The starting design is a 117-residue nanobody that lays its CDR3 loop along a strand of its target, a type II toxin-antitoxin system RelE/ParE family toxin from Bacteroidota. All structures and outcomes here are computed, and none has been confirmed by experiment.

Target sequence: MEKRFEVVFLEQAIDFMSKVDKKAKAKIYYNLDKAKLGLDPKLFKKLTDDIWEFRTKYAGLQYRLFAFWDRTGKTETLVILTHGMVKKTDKVPKAEIEKAKQIRTEYFEQ

Starting design: QLQLVESGGGLVQAGGSMRLSCAASGFISYYRAGWHRQAPGKQRELVAKIEDDNTYYDDSVKGRFTISRDNTKNTVYLQMNSLKVEDTAVYYCAALVRDGGILFEYWGQGTQVTVSS

Predicted starting complex, target first:
Amino acid sequence: MEKRFEVVFLEQAIDFMSKVDKKAKAKIYYNLDKAKLGLDPKLFKKLTDDIWEFRTKYAGLQYRLFAFWDRTGKTETLVILTHGMVKKTDKVPKAEIEKAKQIRTEYFEQ
Amino acid sequence: QLQLVESGGGLVQAGGSMRLSCAASGFISYYRAGWHRQAPGKQRELVAKIEDDNTYYDDSVKGRFTISRDNTKNTVYLQMNSLKVEDTAVYYCAALVRDGGILFEYWGQGTQVTVSS
């Protein structure tokens, strides 16, 4: 089966995953792999013009990994994970979206 | 956890040469690797990167620096020739490393390069 993109974990996304329970981490990886095979808004959803989120629900907790697309490569399309959070409220805080935007800016300027 | 370790930095006179190395702690496959530098009081800047068969160089180092890699040693190099005082900086290795179908970005701790006149 052809995948639509490769996933890249940046430093803060790696750090977030290091703090996630082992079973929740496994579910998150499973959902990332599933999202590569087809667009499913329950798994991977656009938040803004540039920022997307991966969504995982496990053991009553809602996990979010914020992301953006990098289509500058010739051979592979990348989805870049900036950082993650456990969602505590009805909405993703604006500050987390702005943090993802700042990381995206730094990524393309480096 | 995987670590990137820079080596080869130090003091060199202007006009001299130096080779930086970036070695990974373990057997890995690089997707993209690069060198960045940060001079005192300045922002970190990309110096050179290598992705597949493509290389990129900042204009300030083009023709003087060469990035390369040795896949058999899991090592990335930065050959720096015709060094100038303005090349003085801490040099950082960064790489996207493939592990289990996923790419991870790693950074080294940096190595000091000092170019004296």

Residues are numbered sequentially along each chain, without an antibody numbering scheme, and edits always refer to the binder. In CDR3, L103 makes backbone hydrogen bonds with target V7 and F9, and E105 pairs likewise with F9. Around this pairing, binder L96 and L103 rest against target V8, I102 against F9 and Y29, F104 against F9 and I14, and E105 against L10. The G101 backbone hydrogen-bonds to target K36, and R98 forms salt bridges with target E6 and E76.

In CDR1, Y31 lies against target E76 and L78, while R32 makes a salt bridge with target D70 and a hydrogen bond to target Y107. Framework residues H36 and L46 meet target Q110. Each trial edits the best design so far, called the parent sequence, and is compared with it.

Trial 1 makes L96T/R98Y, and predicted affinity holds about level. Threonine still touches target V8, but tyrosine gives up the salt bridges to target E6 and E76 and finds no lasting partner. G101 loses its bond to target K36, while L103 gains contact with target E6 and binder W107 with target Q110. The salt bridges appear dispensable, or at least replaceable.

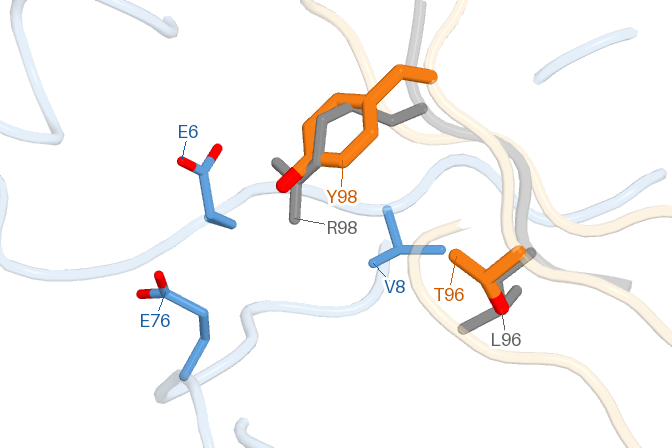
R98Y and L96T near target E6, V8 and E76, with old side chains in gray, new ones in orange and target residues in blue. Each close-up shows one of several predicted models, with close polar atoms joined by dashes; the text goes by what most predictions agree on, which may be fewer bonds.

Trial 2, E105Q, leaves predicted affinity essentially unchanged. Glutamine drops the negative charge but keeps the backbone bond to target F9 and the contact with L10, neither of which requires a charge.

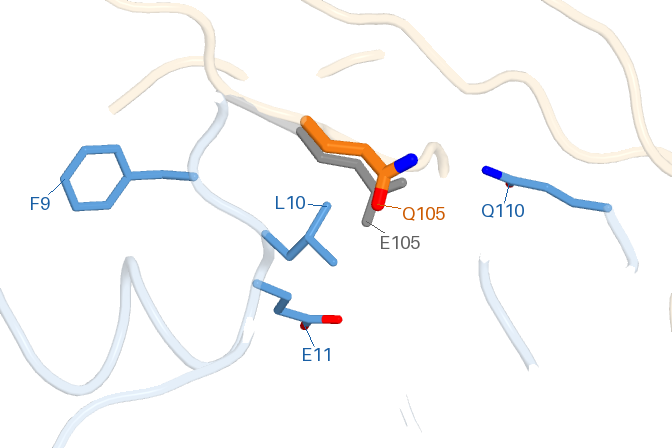
E105Q beside target F9, L10, E11 and Q110.

With R32V/L103K in trial 3, predicted affinity falls sharply. Valine cannot make arginine's bonds to target D70 and Y107, and lysine brings a charge to the position beside target V8. The variant has no reliable placement on the target, and the trial does not separate the two edits.

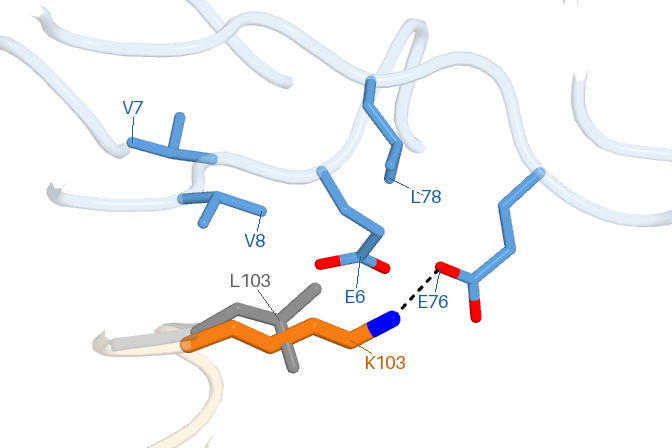
L103K with target E6, V7, V8, E76 and L78.

Trial 4 tests L103T alone, and predicted affinity falls steeply. Again no dependable pose emerges. Leucine pairs with the target strand through its backbone while its side chain covers V8, and the shorter, polar threonine may cover that surface too poorly.

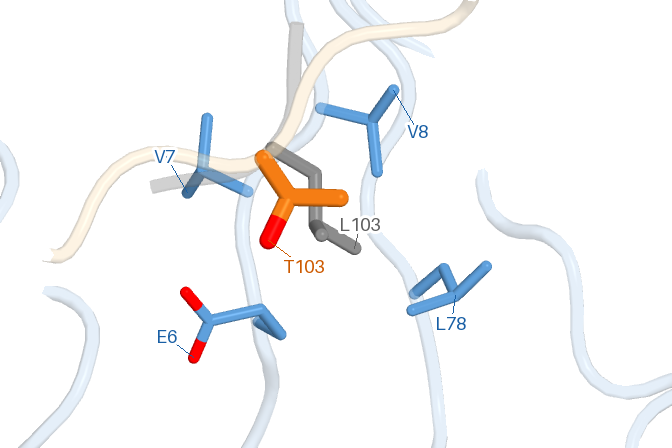
L103T with target E6, V7, V8 and L78.

In trial 5 the edit is Y31V, and predicted affinity rises. Valine gives up tyrosine's contacts with target E76 and L78. Binder R32 also lets go of target D70 and Y107, and H36 of target Q110, while Y106 in CDR3 comes to rest on target I14. Removing a bulky CDR1 ring may let CDR3 sit better, although the contacts alone do not establish this. Y31V joins the parent sequence.

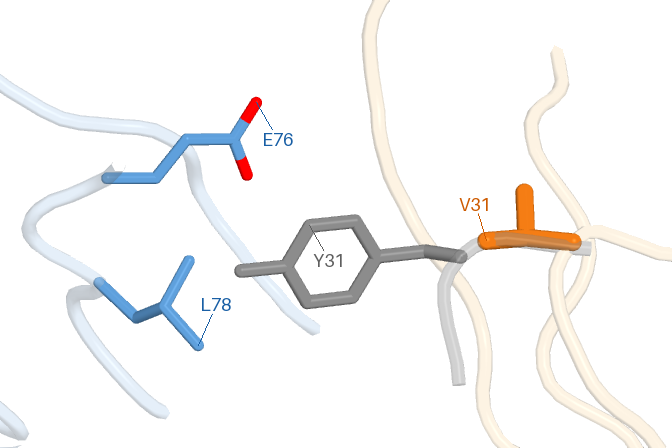
Y31V near target E76 and L78.

Trial 6 brings E105V, with little effect on predicted affinity. Valine retains the backbone bond to target F9 and the packing against L10, further suggesting that this position accepts quite different side chains.

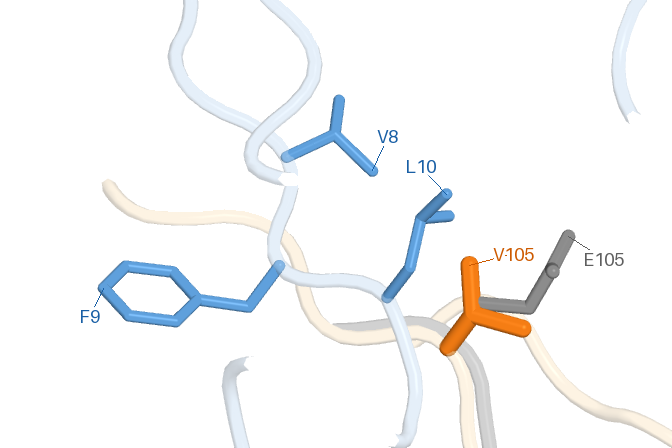
E105V beside target V8, F9 and L10.

Trial 7 makes L96V, and predicted affinity falls a long way. In this setting both leucine and valine only graze target V8, and binder R32 regains its hydrogen bond to target Y107. These contacts do not explain the loss.

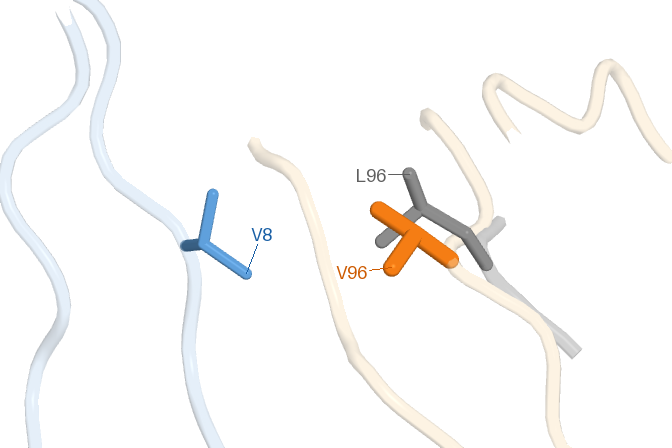
L96V next to target V8.

Trial 8 combines L96Y/G101L/F104H/E105R, and predicted affinity falls heavily. The binder adopts a different pose, in which L101 takes over the backbone pairing with target F9 from position 105. R105 bonds to target Q110, Y96 meets target Y107, and H104 lacks phenylalanine's contacts with target F9 and I14. The rearranged loop seems a poorer fit, though no single edit can be blamed.

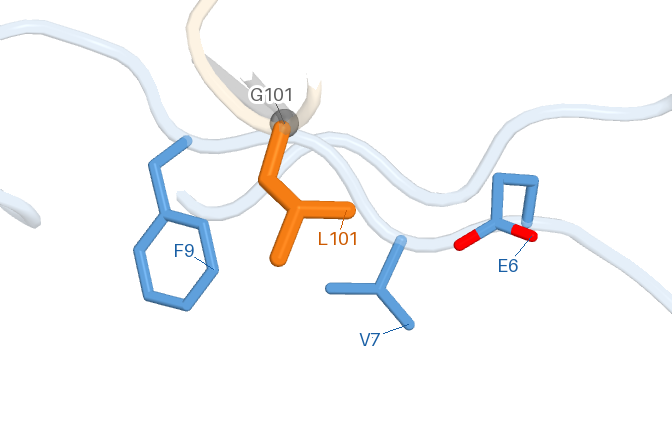
G101L near target E6, V7 and F9, with the old binder laid onto the new pose.

Under I28V/L103K in trial 9, predicted affinity stays about the same. Position 28 in CDR1 has no lasting target contact before or after. K103 preserves the strand pairing and the contact with target V8, and adds a salt bridge to target E76 as R98 loses its bridge to target E6. Lysine's long hydrocarbon stem can plausibly stand in for leucine while its tip reaches the acid. The loss in trial 3 may therefore reflect R32V or the earlier parent sequence.

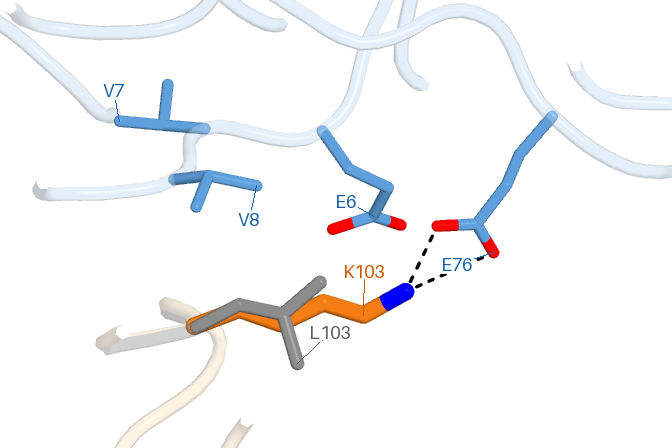
L103K among target E6, V7, V8 and E76.

Trial 10 introduces I102W/L103K, and predicted affinity rises. Where isoleucine touches target F9 and Y29, tryptophan also reaches target V7, L32, D33 and K36, spanning the strand and a neighboring helix. K103 again bridges to target E76, and R98 again releases E6. Since lysine brings no gain in trial 9, the broad indole ring is the likelier source, perhaps with help from K103. Both edits are carried forward.

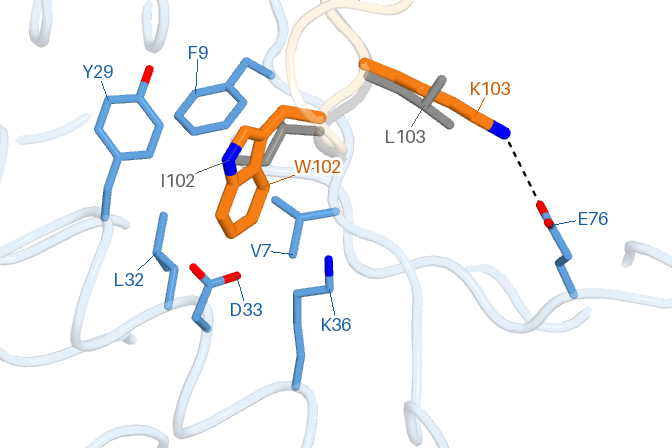
I102W and L103K with target V7, F9, Y29, L32, D33, K36 and E76.

For W102S/K103H/F104I/Y106L in trial 11, predicted affinity falls greatly. No trustworthy pose is found. The edits remove the aromatic rings that cover target F9, I14 and Y29, along with the lysine that reaches E76, so several losses may contribute.

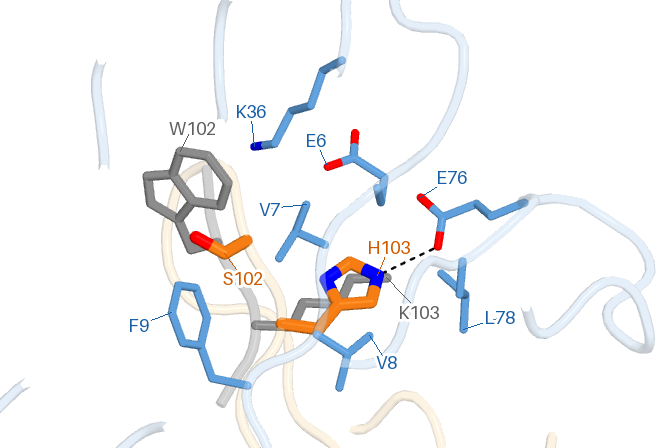
K103H and W102S with target E6 through F9, K36, E76 and L78.

Trial 12 makes N54S/W102T/K103L/E105Q, and predicted affinity hardly moves. T102 touches only target F9, and L103 keeps the strand pairing without the E76 bridge. Q105 behaves like glutamate, and position 54 in CDR2 remains off the interface. Meanwhile F104 gains target Y29 and R98 recovers target E6, which may offset the lost ring. Tryptophan is evidently not the only workable choice at 102.

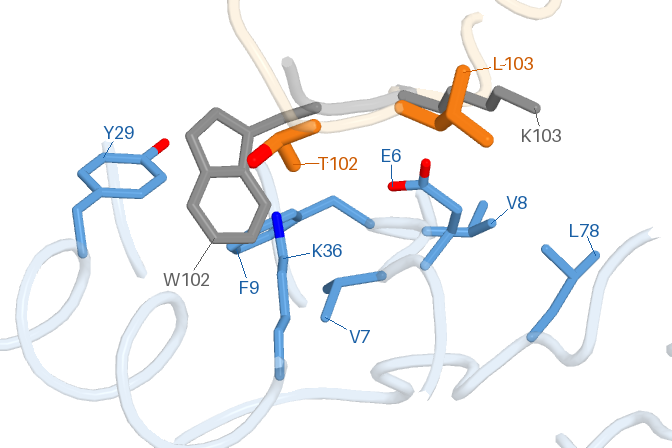
W102T and K103L with target E6 through F9, Y29, K36 and L78.

With L96I/K103V/E105K/Y106E in trial 13, predicted affinity falls markedly. The pose shifts: V103 keeps its backbone bond to target F9 but loses the bond to V7 and the bridge to E76. W102 slips off target V7 and K36, and E106 only brushes I14. I96 presses on target V8, K105 reaches target Y107 and Q110, and CDR1 and CDR2 pick up target D70, K74 and T75. These additions apparently cannot make up for a loosened center.

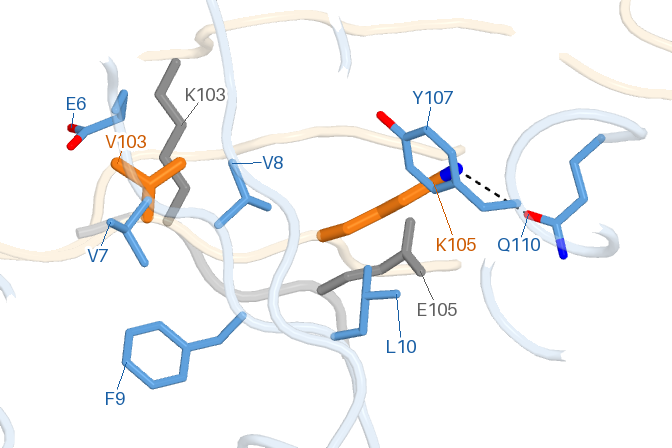
K103V and E105K with target E6 through L10, Y107 and Q110.

Trial 14 applies L96I/G101A/K103T/F104H, and predicted affinity falls far below that of the parent sequence. The binder cannot be placed with confidence. Threonine at 103 is already costly alone in trial 4, and histidine is a more polar partner for target F9 and I14 than phenylalanine, but each edit's share is unknown.

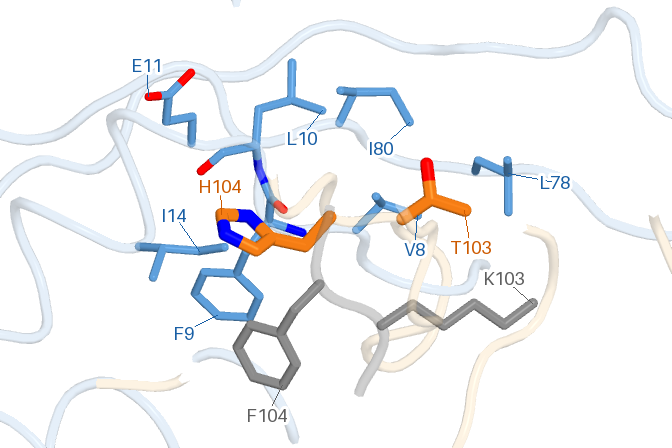
K103T and F104H near target V8 through E11, I14, L78 and I80, with the variant laid onto the earlier design's pose.

Trial 15, L96I/F104N, gives a large fall in predicted affinity. Here too the pose is uncertain. Small, polar asparagine seems ill suited to the hydrophobic surface of target F9 and I14, though trial 7 warns that even a conservative edit at 96 can be expensive.

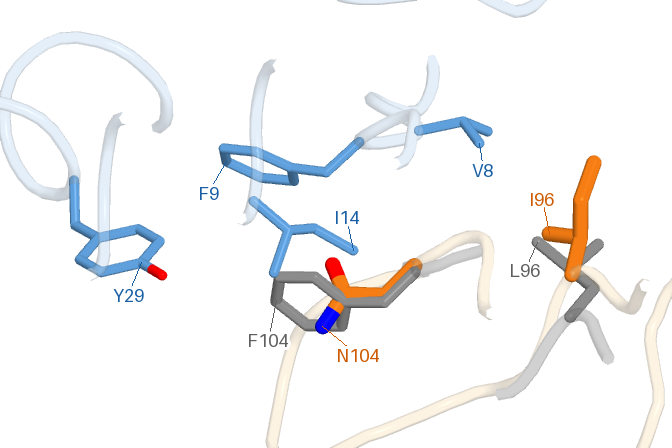
F104N and L96I with target V8, F9, I14 and Y29.

With S29D/Y30I/Y56R/E105H in trial 16, predicted affinity rises. Binder positions 29 and 30 in CDR1 and 56 in CDR2 have no persistent target contact in either form. H105 keeps the same backbone bond to target F9 and contact with L10. The contacts leave the gain unexplained, and all four edits enter the parent sequence together.

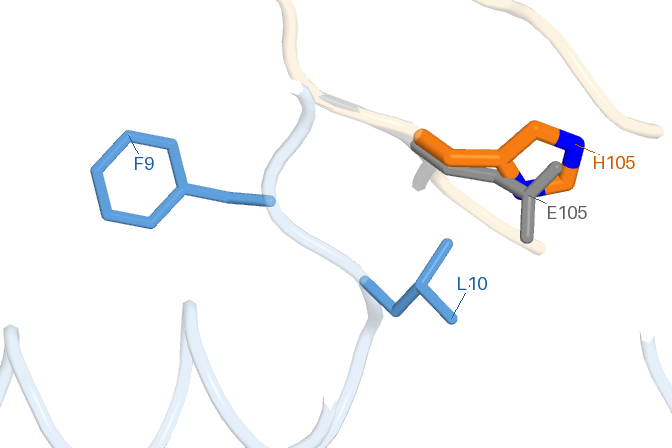
E105H beside target F9 and L10.

Trial 17 makes R32I/D52G/W102Y/K103L, and predicted affinity is roughly unchanged. Tyrosine covers much of the same surface as tryptophan and hydrogen-bonds to target D33, including its backbone. L103 holds the strand pairing but loses the bridge to target E76, while binder positions 32 and 52 stay off the interface. Another large aromatic thus appears to suit position 102.

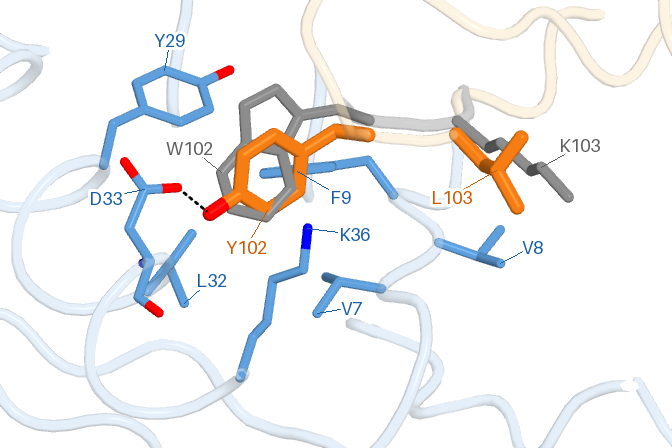
W102Y and K103L with target V7, V8, F9, Y29, L32, D33 and K36.

In trial 18 the edit is L96F, and predicted affinity falls. Phenylalanine makes fuller contact with target V8 than leucine's glancing touch. The contacts show no obvious cost, so closer packing here is a poor guide to the outcome.

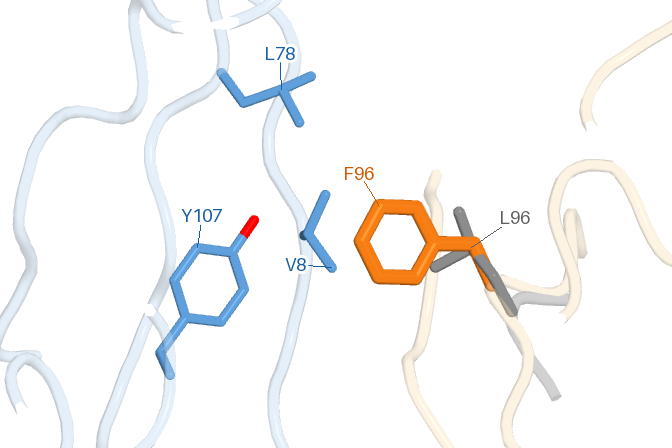
L96F near target V8, L78 and Y107.

Trial 19 pairs L96M/W102V, and predicted affinity falls. Methionine settles against target V8, while valine keeps only F9 from tryptophan's broad patch. Unlike in trial 12, F104 and R98 gain nothing in compensation. That may account for the difference, though L96M could also contribute.

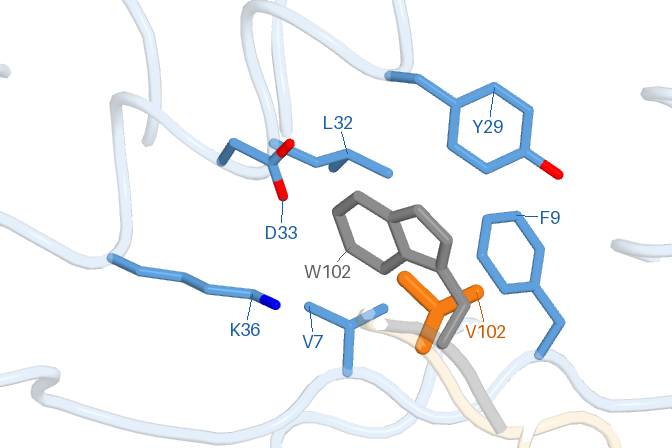
W102V with target V7, F9, Y29, L32, D33 and K36.

The best design overall comes from trial 16 and carries S29D/Y30I/Y31V/Y56R/I102W/L103K/E105H. Its predicted affinity is far above that of the starting design, and its interface is modelled with confidence.

Final design: QLQLVESGGGLVQAGGSMRLSCAASGFIDIVRAGWHRQAPGKQRELVAKIEDDNTRYDDSVKGRFTISRDNTKNTVYLQMNSLKVEDTAVYYCAALVRDGGWKFHYWGQGTQVTVSS

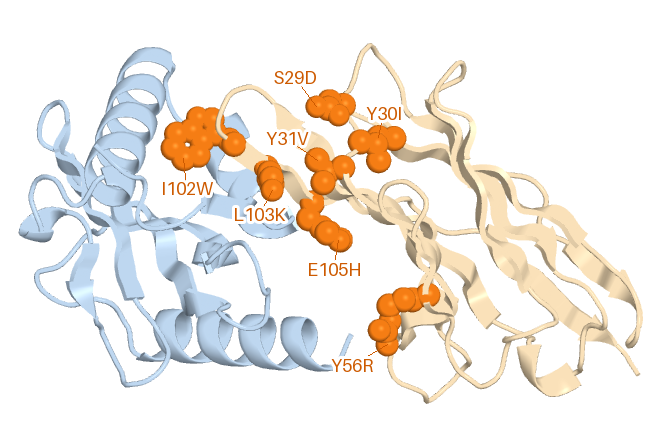
The whole final complex, with the target in pale blue, the binder in pale orange and side chains that differ from the start as orange spheres.

The predictions favor an interface carried by CDR3, with the backbone at binder positions 103 and 105 paired to the target strand at V7 and F9. Position 103 suits leucine or lysine, both long enough to cover target V8, and lysine also reaches E76. Position 105 is permissive, accepting glutamate, glutamine, valine or histidine. At 102, tryptophan or tyrosine spans the surface from the strand to the target helix bearing Y29 and K36, although threonine is tolerated in one combination. Binder F104 and Y106 supply aromatic cover around target F9 and I14, and G101 offers its backbone to K36. In CDR1, valine is favored over tyrosine at 31.

The predictions argue against threonine at 103 and against combinations that displace the strand pairing. They also favor keeping F104 and Y106, though these are only ever replaced alongside other edits. Leucine is the safest choice at 96 despite its light contact, since both the smaller valine and the larger phenylalanine lower predicted affinity on their own.